Substitutions in an antibody Fv against a HigA family antidote protein

The target was the HigA family addiction module antidote protein from Azospira.

Target sequence: MEKSGQPTQRNQAPSGPAGNGHLLDEISPGEILLEEFMKPSGLSRAELARRTGLSASLVSKIVSGNSSITSNSAAKLAGYFSTSPAMWLNLQREYRKRLARSQI

Starting heavy chain (HC) and light chain (LC), each numbered sequentially: VH: EVQLVQSGAEVKKPGESLRISCKGSGYTFTSYSITWVRQMPGKGLEWMGRILALYSDTNYSPSFQGHVTISADKSISTAYLQWSSLKASDTAMYYCARLDRGYYAYFGYWGQGTLVTVSS VL: DIQMTQSPSSLSASVGDRVTITCRASQSIGKNLNWYQQKPGKAPKLLIYAASTLQSGVPSRFSGSGSGTDFTLTISSLQPEDFATYYCQQHDPSGLFTFGQGTKVEIK

Structure prediction before any mutation:
């Protein structure tokens, strides 16, 4: 039977100082979805779309970081993975903040 | 092997605070939610809520929202269930369980239970 | 808020009997229905998940069926160690969980 959809790892500790230019906080919510929820559960993008009712196109865009998690997609991910919708929205909001701060 | 070990039985008076614990081992604790289930004497199982420790993400049953606090300390792989002011009606067995998930969700592993007795 | 109703609340049966327990959801839950066994003084144990999938190590005399709102747990030939209370439990699309009230099976 399939493995739990719970992530196997948490977000990484902070990366090096500004001179390195590359931070853990540049990891998108879509990467978290893929690496910490989908892969441990053996879910493909197509399977997740089918199980959540999200379009396969939207799932692919979220996973690749090319679309934001919105209220609708947060609710569907939360229902399937038994999280709160706020968890996904908070991840999205924190990602935007980190990107804004790391702009050079 | 996956194990959930709960803290020992408690005898308390109404109005006292209490925190009971559930320590997970044999797996990556932060990767799975821990849920809490109440069983009042002679009664059935009631889902209380859960926490995913990695993100400190909680959901509560509407029946328990505001009545208990669920928290975790991921550095010691431990989830907590906490009351600020116990009532006699809180007398029950309390279980923790790991939320397992693949395509479907279920509670695959359970702690041994913590009996909480609240009486004058 | 999805309510789960189990039937019967208790039953007595003899060793070797076929036992059937039903669980009804107040709304469709697809196959998001699990069954647990709890023996006196012990934590619950998962028997069946996804309505019909038998958990590893559970005897094949246990089976589950159903989808939508109506679900059944069957013990094909009741054994003395099957004295227990059985709970259904649903996983709601909003991320909530609910147990049925339980069915006590007594061996007689």

All structures and binding outcomes here came from computational prediction, not measurement.

The first mutant combined HC Tyr55 to Asn with LC Gly95 to Asp. Tyr55 hydrogen bonded to target Glu36 and lay against Phe37, Met87 and Leu91, while Gly95 grazed target Gly79 and Ser82. The pair was computed to be unfavorable, and no reliable pose emerged. A small polar side chain probably covered that hydrophobic patch poorly.

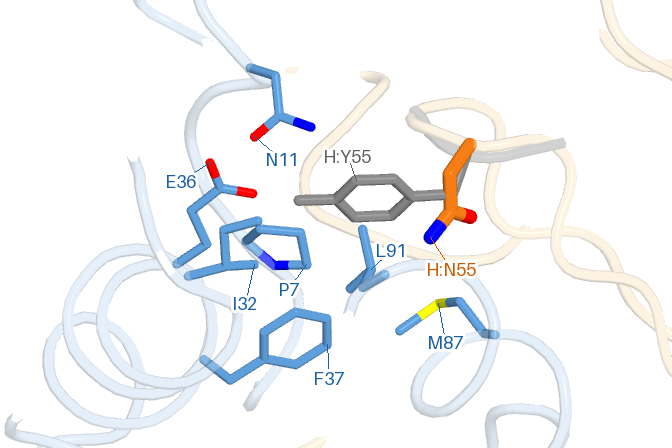
HC Tyr55 to Asn, overlaid on the earlier pose near target Glu36, Phe37, Met87 and Leu91, with the old side chain gray, the new one orange and target residues blue. These views use one predicted model apiece and draw its polar contacts as dashes; the text counts only contacts that most of the models share.

Next came HC Leu54 to Lys with HC Arg101 to Val. Leu54 only brushed target Pro7 and Glu36, whereas Arg101 touched target Phe81 and hydrogen bonded to Ser82 and the Tyr80 backbone. This mutant was expected to be a weaker binder. Its placement was uncertain, but valine could not have supplied arginine's reach or side-chain hydrogen bonds.

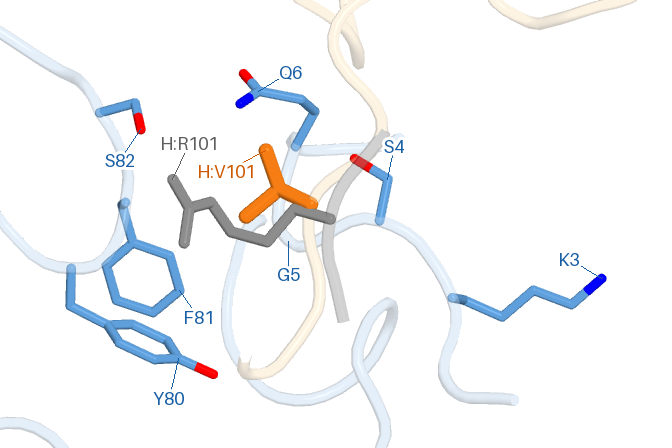
HC Arg101 to Val, overlaid on the earlier pose near target Tyr80, Phe81 and Ser82.

HC Arg50 to Lys was paired with LC Pro93 to Ser. Arg50 bonded to the target's Ser82 backbone and rested on Thr83, and Pro93 skimmed target Gly79. The result was computed to be unfavorable, without a dependable pose. Lysine kept the charge, so arginine's geometry may have mattered, or losing proline may have loosened the LC loop.

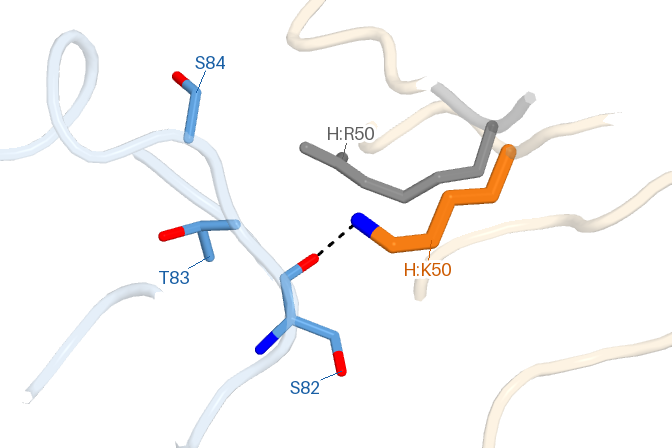
HC Arg50 to Lys beside target Ser82, Thr83 and Ser84.

HC Tyr55 to Gly removed the ring from the target's Phe37 patch, while LC Thr53 to Pro altered a residue with no steady target contact. A weaker binder was expected, and the pose was unresolved. The missing ring was a plausible cause, though proline could also have distorted its loop.

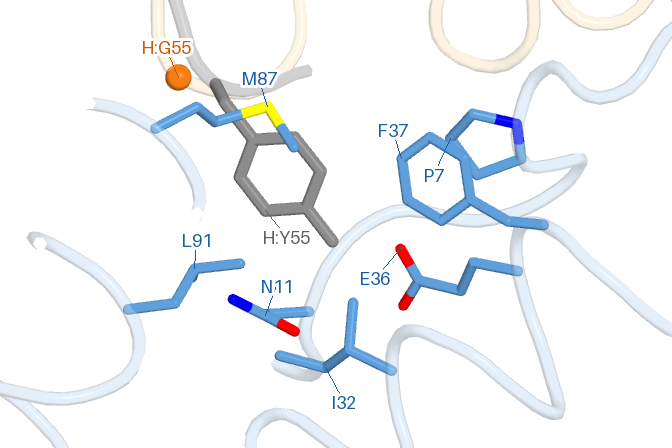
HC Tyr55 to Gly, overlaid on the earlier pose near target Phe37, Met87 and Leu91.

HC Leu54 to Phe, made alone, enlarged the residue at the fringe of target Pro7 and Glu36. It was computed to be unfavorable. No trustworthy pose was available to explain this, but a bulky nonpolar ring may have been a poor neighbor for glutamate.

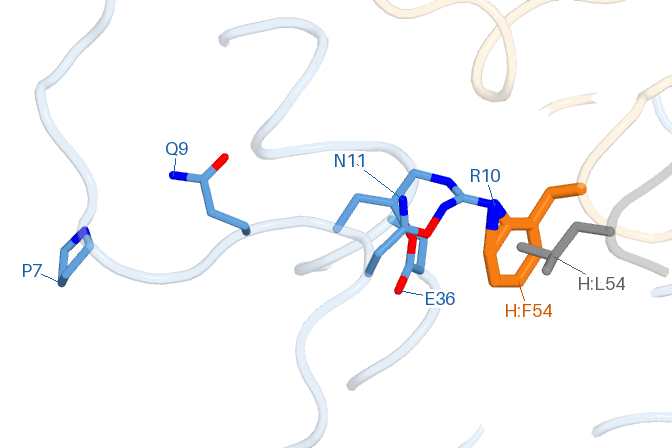
HC Leu54 to Phe near target Pro7, Asn11 and Glu36.

HC Arg50 to Tyr came with LC Asp92 to Tyr, replacing the partner of the target's Ser82 backbone and a residue that grazed target Gly79. This mutant was expected to bind more weakly and could not be placed reliably. Either ring might have crowded the site.

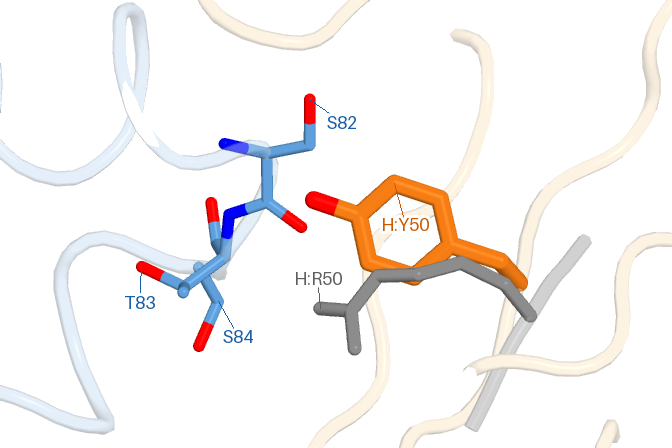
HC Arg50 to Tyr beside target Ser82, Thr83 and Ser84.

HC Asp57 to Lys and HC Asn59 to Asp changed neighbors in CDR-H2. Asp57 bonded to the backbone and side chain of target Ser84 and touched Met87, while Asn59 bonded to the target's Thr83 backbone and touched Ser84. Together they were computed to be unfavorable, leaving the pose uncertain. Turning an acceptor into a donor at 57 and removing a donor at 59 probably mismatched those bonds.

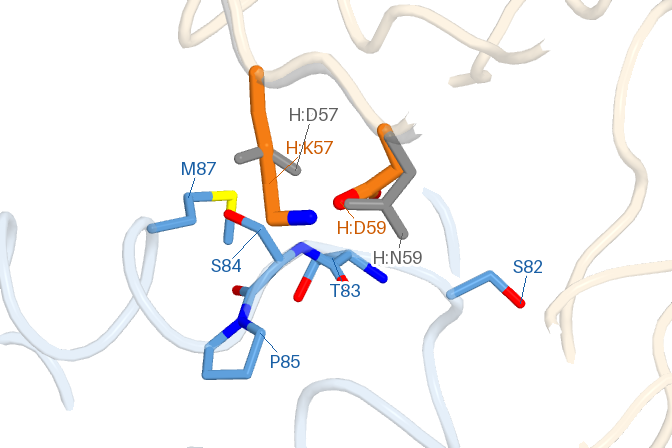
HC Asp57 to Lys and Asn59 to Asp, overlaid on the earlier pose near target Thr83, Ser84 and Met87.

HC Tyr55 to Asn returned, now with HC Asn59 to His, altering the contacts with the target's Phe37 patch and Thr83 backbone. The expectation was a weaker binder, with no settled pose. Loss of the ring at 55 was again a suspect, and the starting sequence remained the working design.

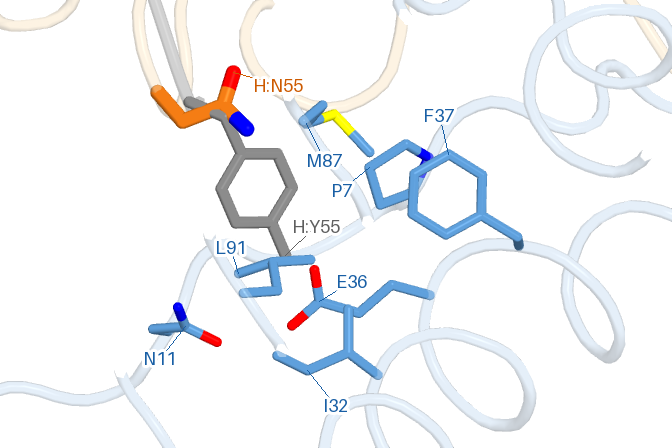
HC Tyr55 to Asn, overlaid on the earlier pose near target Glu36, Phe37 and Met87.

HC Leu54 to Arg was then tried alone, at the position that brushed target Pro7 and Glu36. It was expected to be a much stronger binder and became the working design. Arg54 formed a salt bridge with target Glu36, the likely source of the gain. Lysine here had offered the same charge, but its shorter reach or the accompanying loss of HC Arg101 may have prevented a benefit.

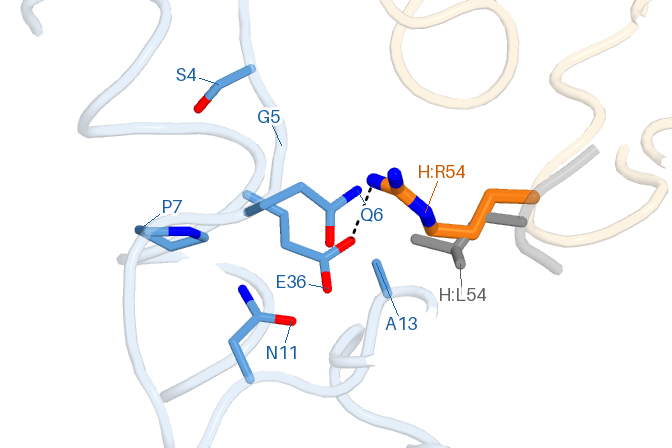
HC Leu54 to Arg near target Pro7, Asn11 and Glu36.

On that background, HC Ser31 to Asp joined HC Arg50 to Tyr. Ser31 had no steady target contact, and Arg50 held the target's Ser82 backbone and Thr83. The pair was computed to be strongly unfavorable. Asp31 gained a salt bridge to target Arg10 and a hydrogen bond to Gln12, and Tyr50 bonded to the target's Ser82 and Thr83 backbones. However, the pose shifted, separating HC Arg54 from target Glu36, HC Leu52 from Phe37 and HC Asn59 from Thr83. The new contacts apparently could not repay those losses.

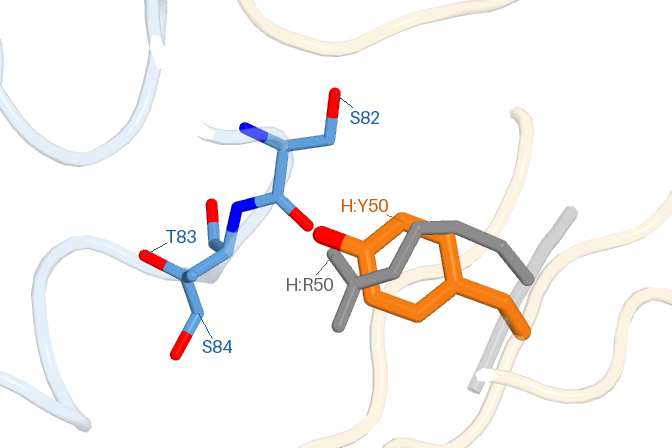
HC Arg50 to Tyr shown with target Ser82, Thr83 and Ser84.

HC Tyr55 to Phe was combined with LC His91 to Lys. Tyr55 bonded to target Glu36 from the hydrophobic patch, and His91 bonded to target Ser82 and the Gly79 backbone. This mutant was expected to be a stronger binder, and both substitutions were carried forward. Phe55 gave up the Glu36 bond but kept the patch and added target Ile32, suggesting that the ring mattered more than the hydroxyl. Lys91 kept histidine's bonds and also reached the target's Tyr80 backbone, although HC Tyr103 lost its bonds to target Glu47 and Tyr80. Neither substitution could be credited alone.

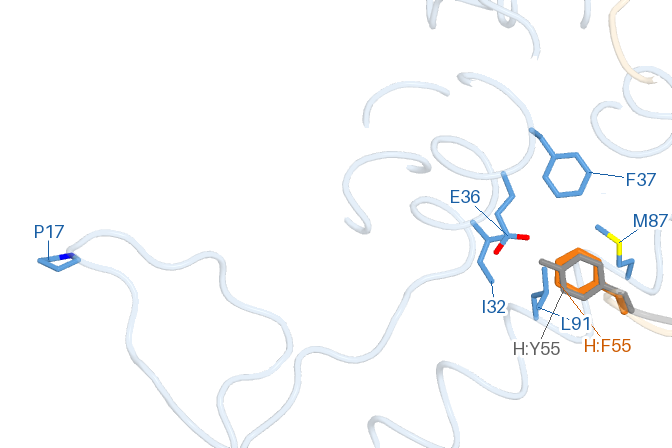
HC Tyr55 to Phe among target Ile32, Glu36, Phe37, Met87 and Leu91.

In CDR-H3, HC Gly102 to Thr accompanied HC Ala105 to Asp. Gly102 had lightly touched target Ser41 and Tyr80, and Ala105 target Ser82. The combination was computed to be favorable and entered the working design. Asp105 hydrogen bonded to target Ser82 as LC Lys91 let go of it, while Thr102 still only grazed Ser41. HC Arg101 traded a bond to the target's Glu36 backbone for contacts with Ser41 and Phe81. The aspartate's bond, the loop adjustment or both may have helped.

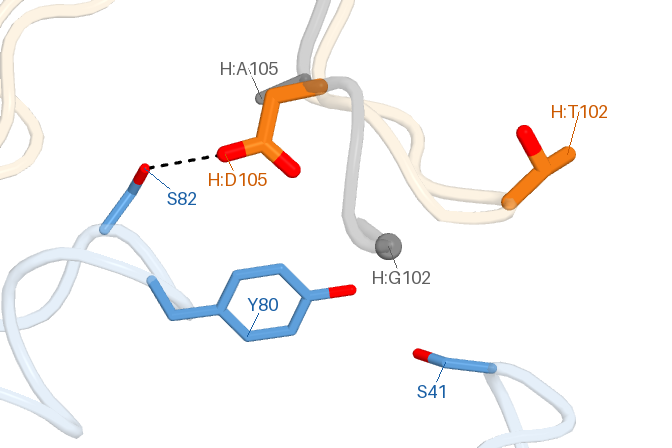
HC Gly102 to Thr and Ala105 to Asp near target Ser41, Tyr80 and Ser82.

HC Arg50 to Met and HC Asp57 to Gln replaced the residues bonded to the backbones of target Ser82 and Ser84. A much weaker binder was expected. Met50 merely rested on Ser82, and Gln57 kept the Ser84 side-chain bond and Met87 contact but missed the backbone. Losing both backbone bonds probably explained the drop.

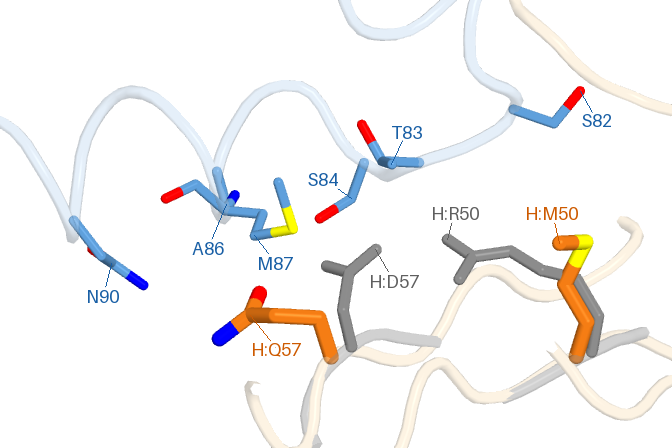
HC Arg50 to Met and Asp57 to Gln near target Ser82, Ser84 and Met87.

HC Thr102 to Gln, alone, changed the residue grazing target Ser41. It was computed to be roughly neutral, so threonine stayed. Gln102 made no steady target contact, suggesting that threonine's particular side chain contributed little.

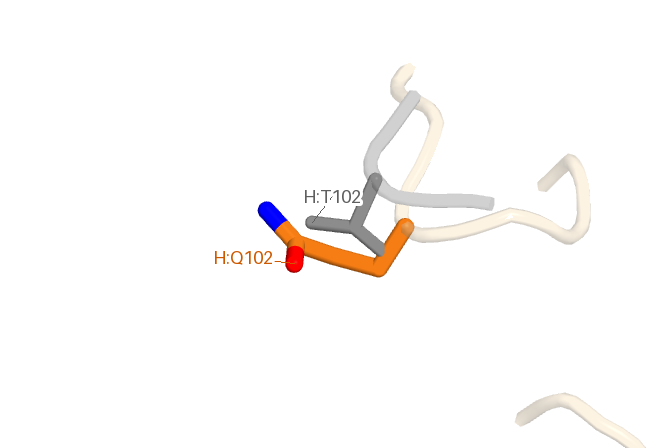
HC Thr102 to Gln, with no target residue close enough to draw.

HC Tyr103 to Gln replaced a ring lying against target Leu43, Glu47 and Arg51, at a position whose backbone was again bonded to target Tyr80. Predicted binding was about unchanged, and tyrosine was retained. Gln103 lost Glu47 but kept the rest and added hydrogen bonds to target Arg51 and the Gly42 backbone, which plausibly offset the missing ring.

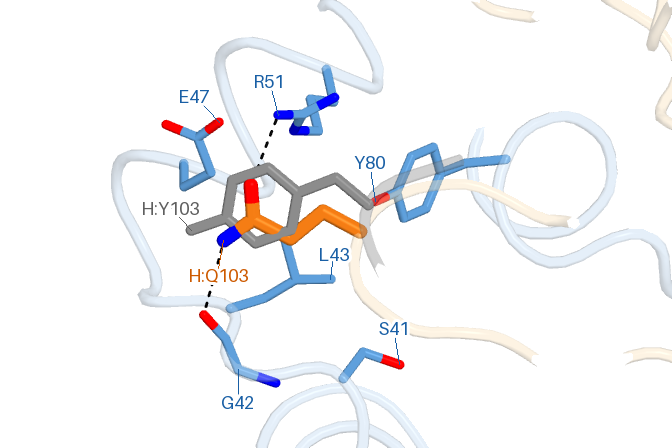
HC Tyr103 to Gln near target Gly42, Leu43, Glu47 and Arg51.

HC Tyr103 to Ile altered the same contacts, together with LC Lys91 to His, which reverted the residue bonded to the target's Gly79 and Tyr80 backbones. This was computed to be unfavorable. Ile103 lost target Glu47 without gaining glutamine's bonds, and His91 exchanged the Tyr80 backbone bond for one to target Ser82. Either could have been responsible.

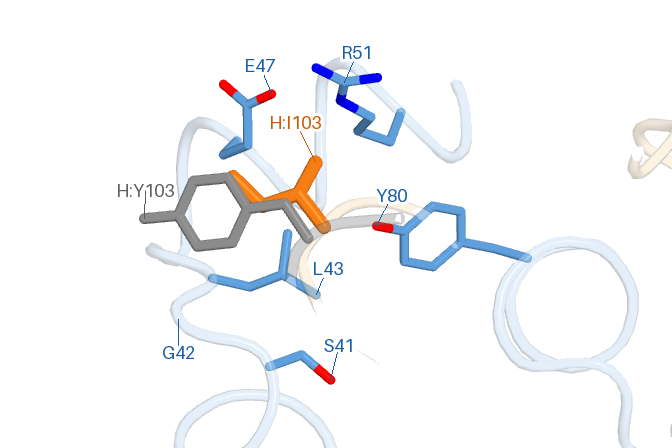
HC Tyr103 to Ile, with the earlier binder overlaid on the new pose near target Leu43, Glu47 and Arg51.

HC Asn59 to His was paired with HC Arg101 to Phe. Asn59 bonded to the target's Thr83 backbone, while Arg101 touched target Ser41 and Phe81 and bonded to the latter's backbone. The mutant was expected to be a weaker binder. His59 hardly reached Thr83, and Phe101 spread onto target Leu43 and Tyr80 but lost the Phe81 bond. Extra nonpolar contact seemingly did not replace the backbone bonds.

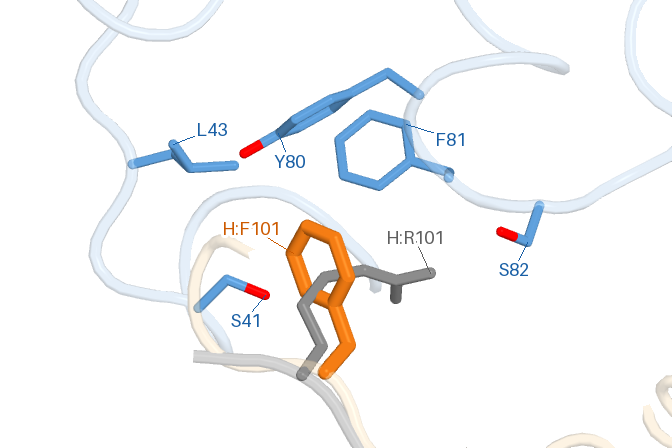
HC Arg101 to Phe near target Ser41, Leu43, Tyr80 and Phe81.

The best design overall carried HC Arg54, Phe55, Thr102 and Asp105 with LC Lys91. It had a confidently predicted interface and was expected to be a much stronger binder than the start.

Final sequence: VH: EVQLVQSGAEVKKPGESLRISCKGSGYTFTSYSITWVRQMPGKGLEWMGRILARFSDTNYSPSFQGHVTISADKSISTAYLQWSSLKASDTAMYYCARLDRTYYDYFGYWGQGTLVTVSS VL: DIQMTQSPSSLSASVGDRVTITCRASQSIGKNLNWYQQKPGKAPKLLIYAASTLQSGVPSRFSGSGSGTDFTLTISSLQPEDFATYYCQQKDPSGLFTFGQGTKVEIK

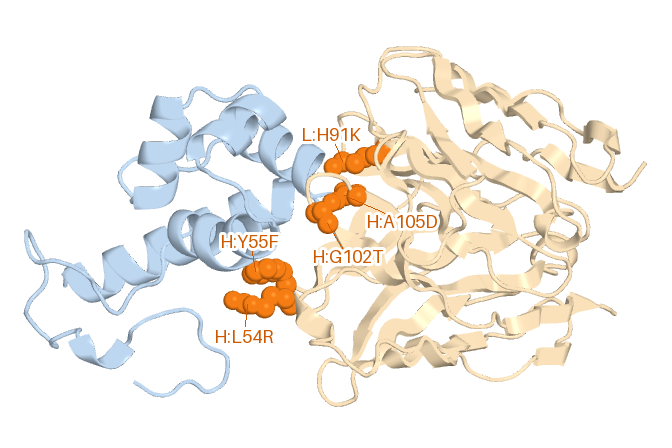
The final complex, with the target pale blue, the binder pale orange and the side chains that differ from the start as orange spheres.

Most clearly, the predictions favored arginine at HC 54 opposite target Glu36, along with an aromatic ring at HC 55 over target Ile32, Phe37, Met87 and Leu91. Along the target's Gly79 to Ser84 stretch, they favored well-matched hydrogen bonding, much of it to backbone, from HC Arg50, Asp57, Asn59, Arg101 and Asp105 and LC Lys91, although these were only tested in pairs. HC 102 tolerated threonine or glutamine, and HC 103 accepted tyrosine or glutamine against target Leu43 and Arg51. The changes to avoid, by these predictions, were phenylalanine at HC 54, small residues at HC 55, replacing HC Arg50, and giving up backbone bonds or the Glu36 salt bridge for contacts elsewhere.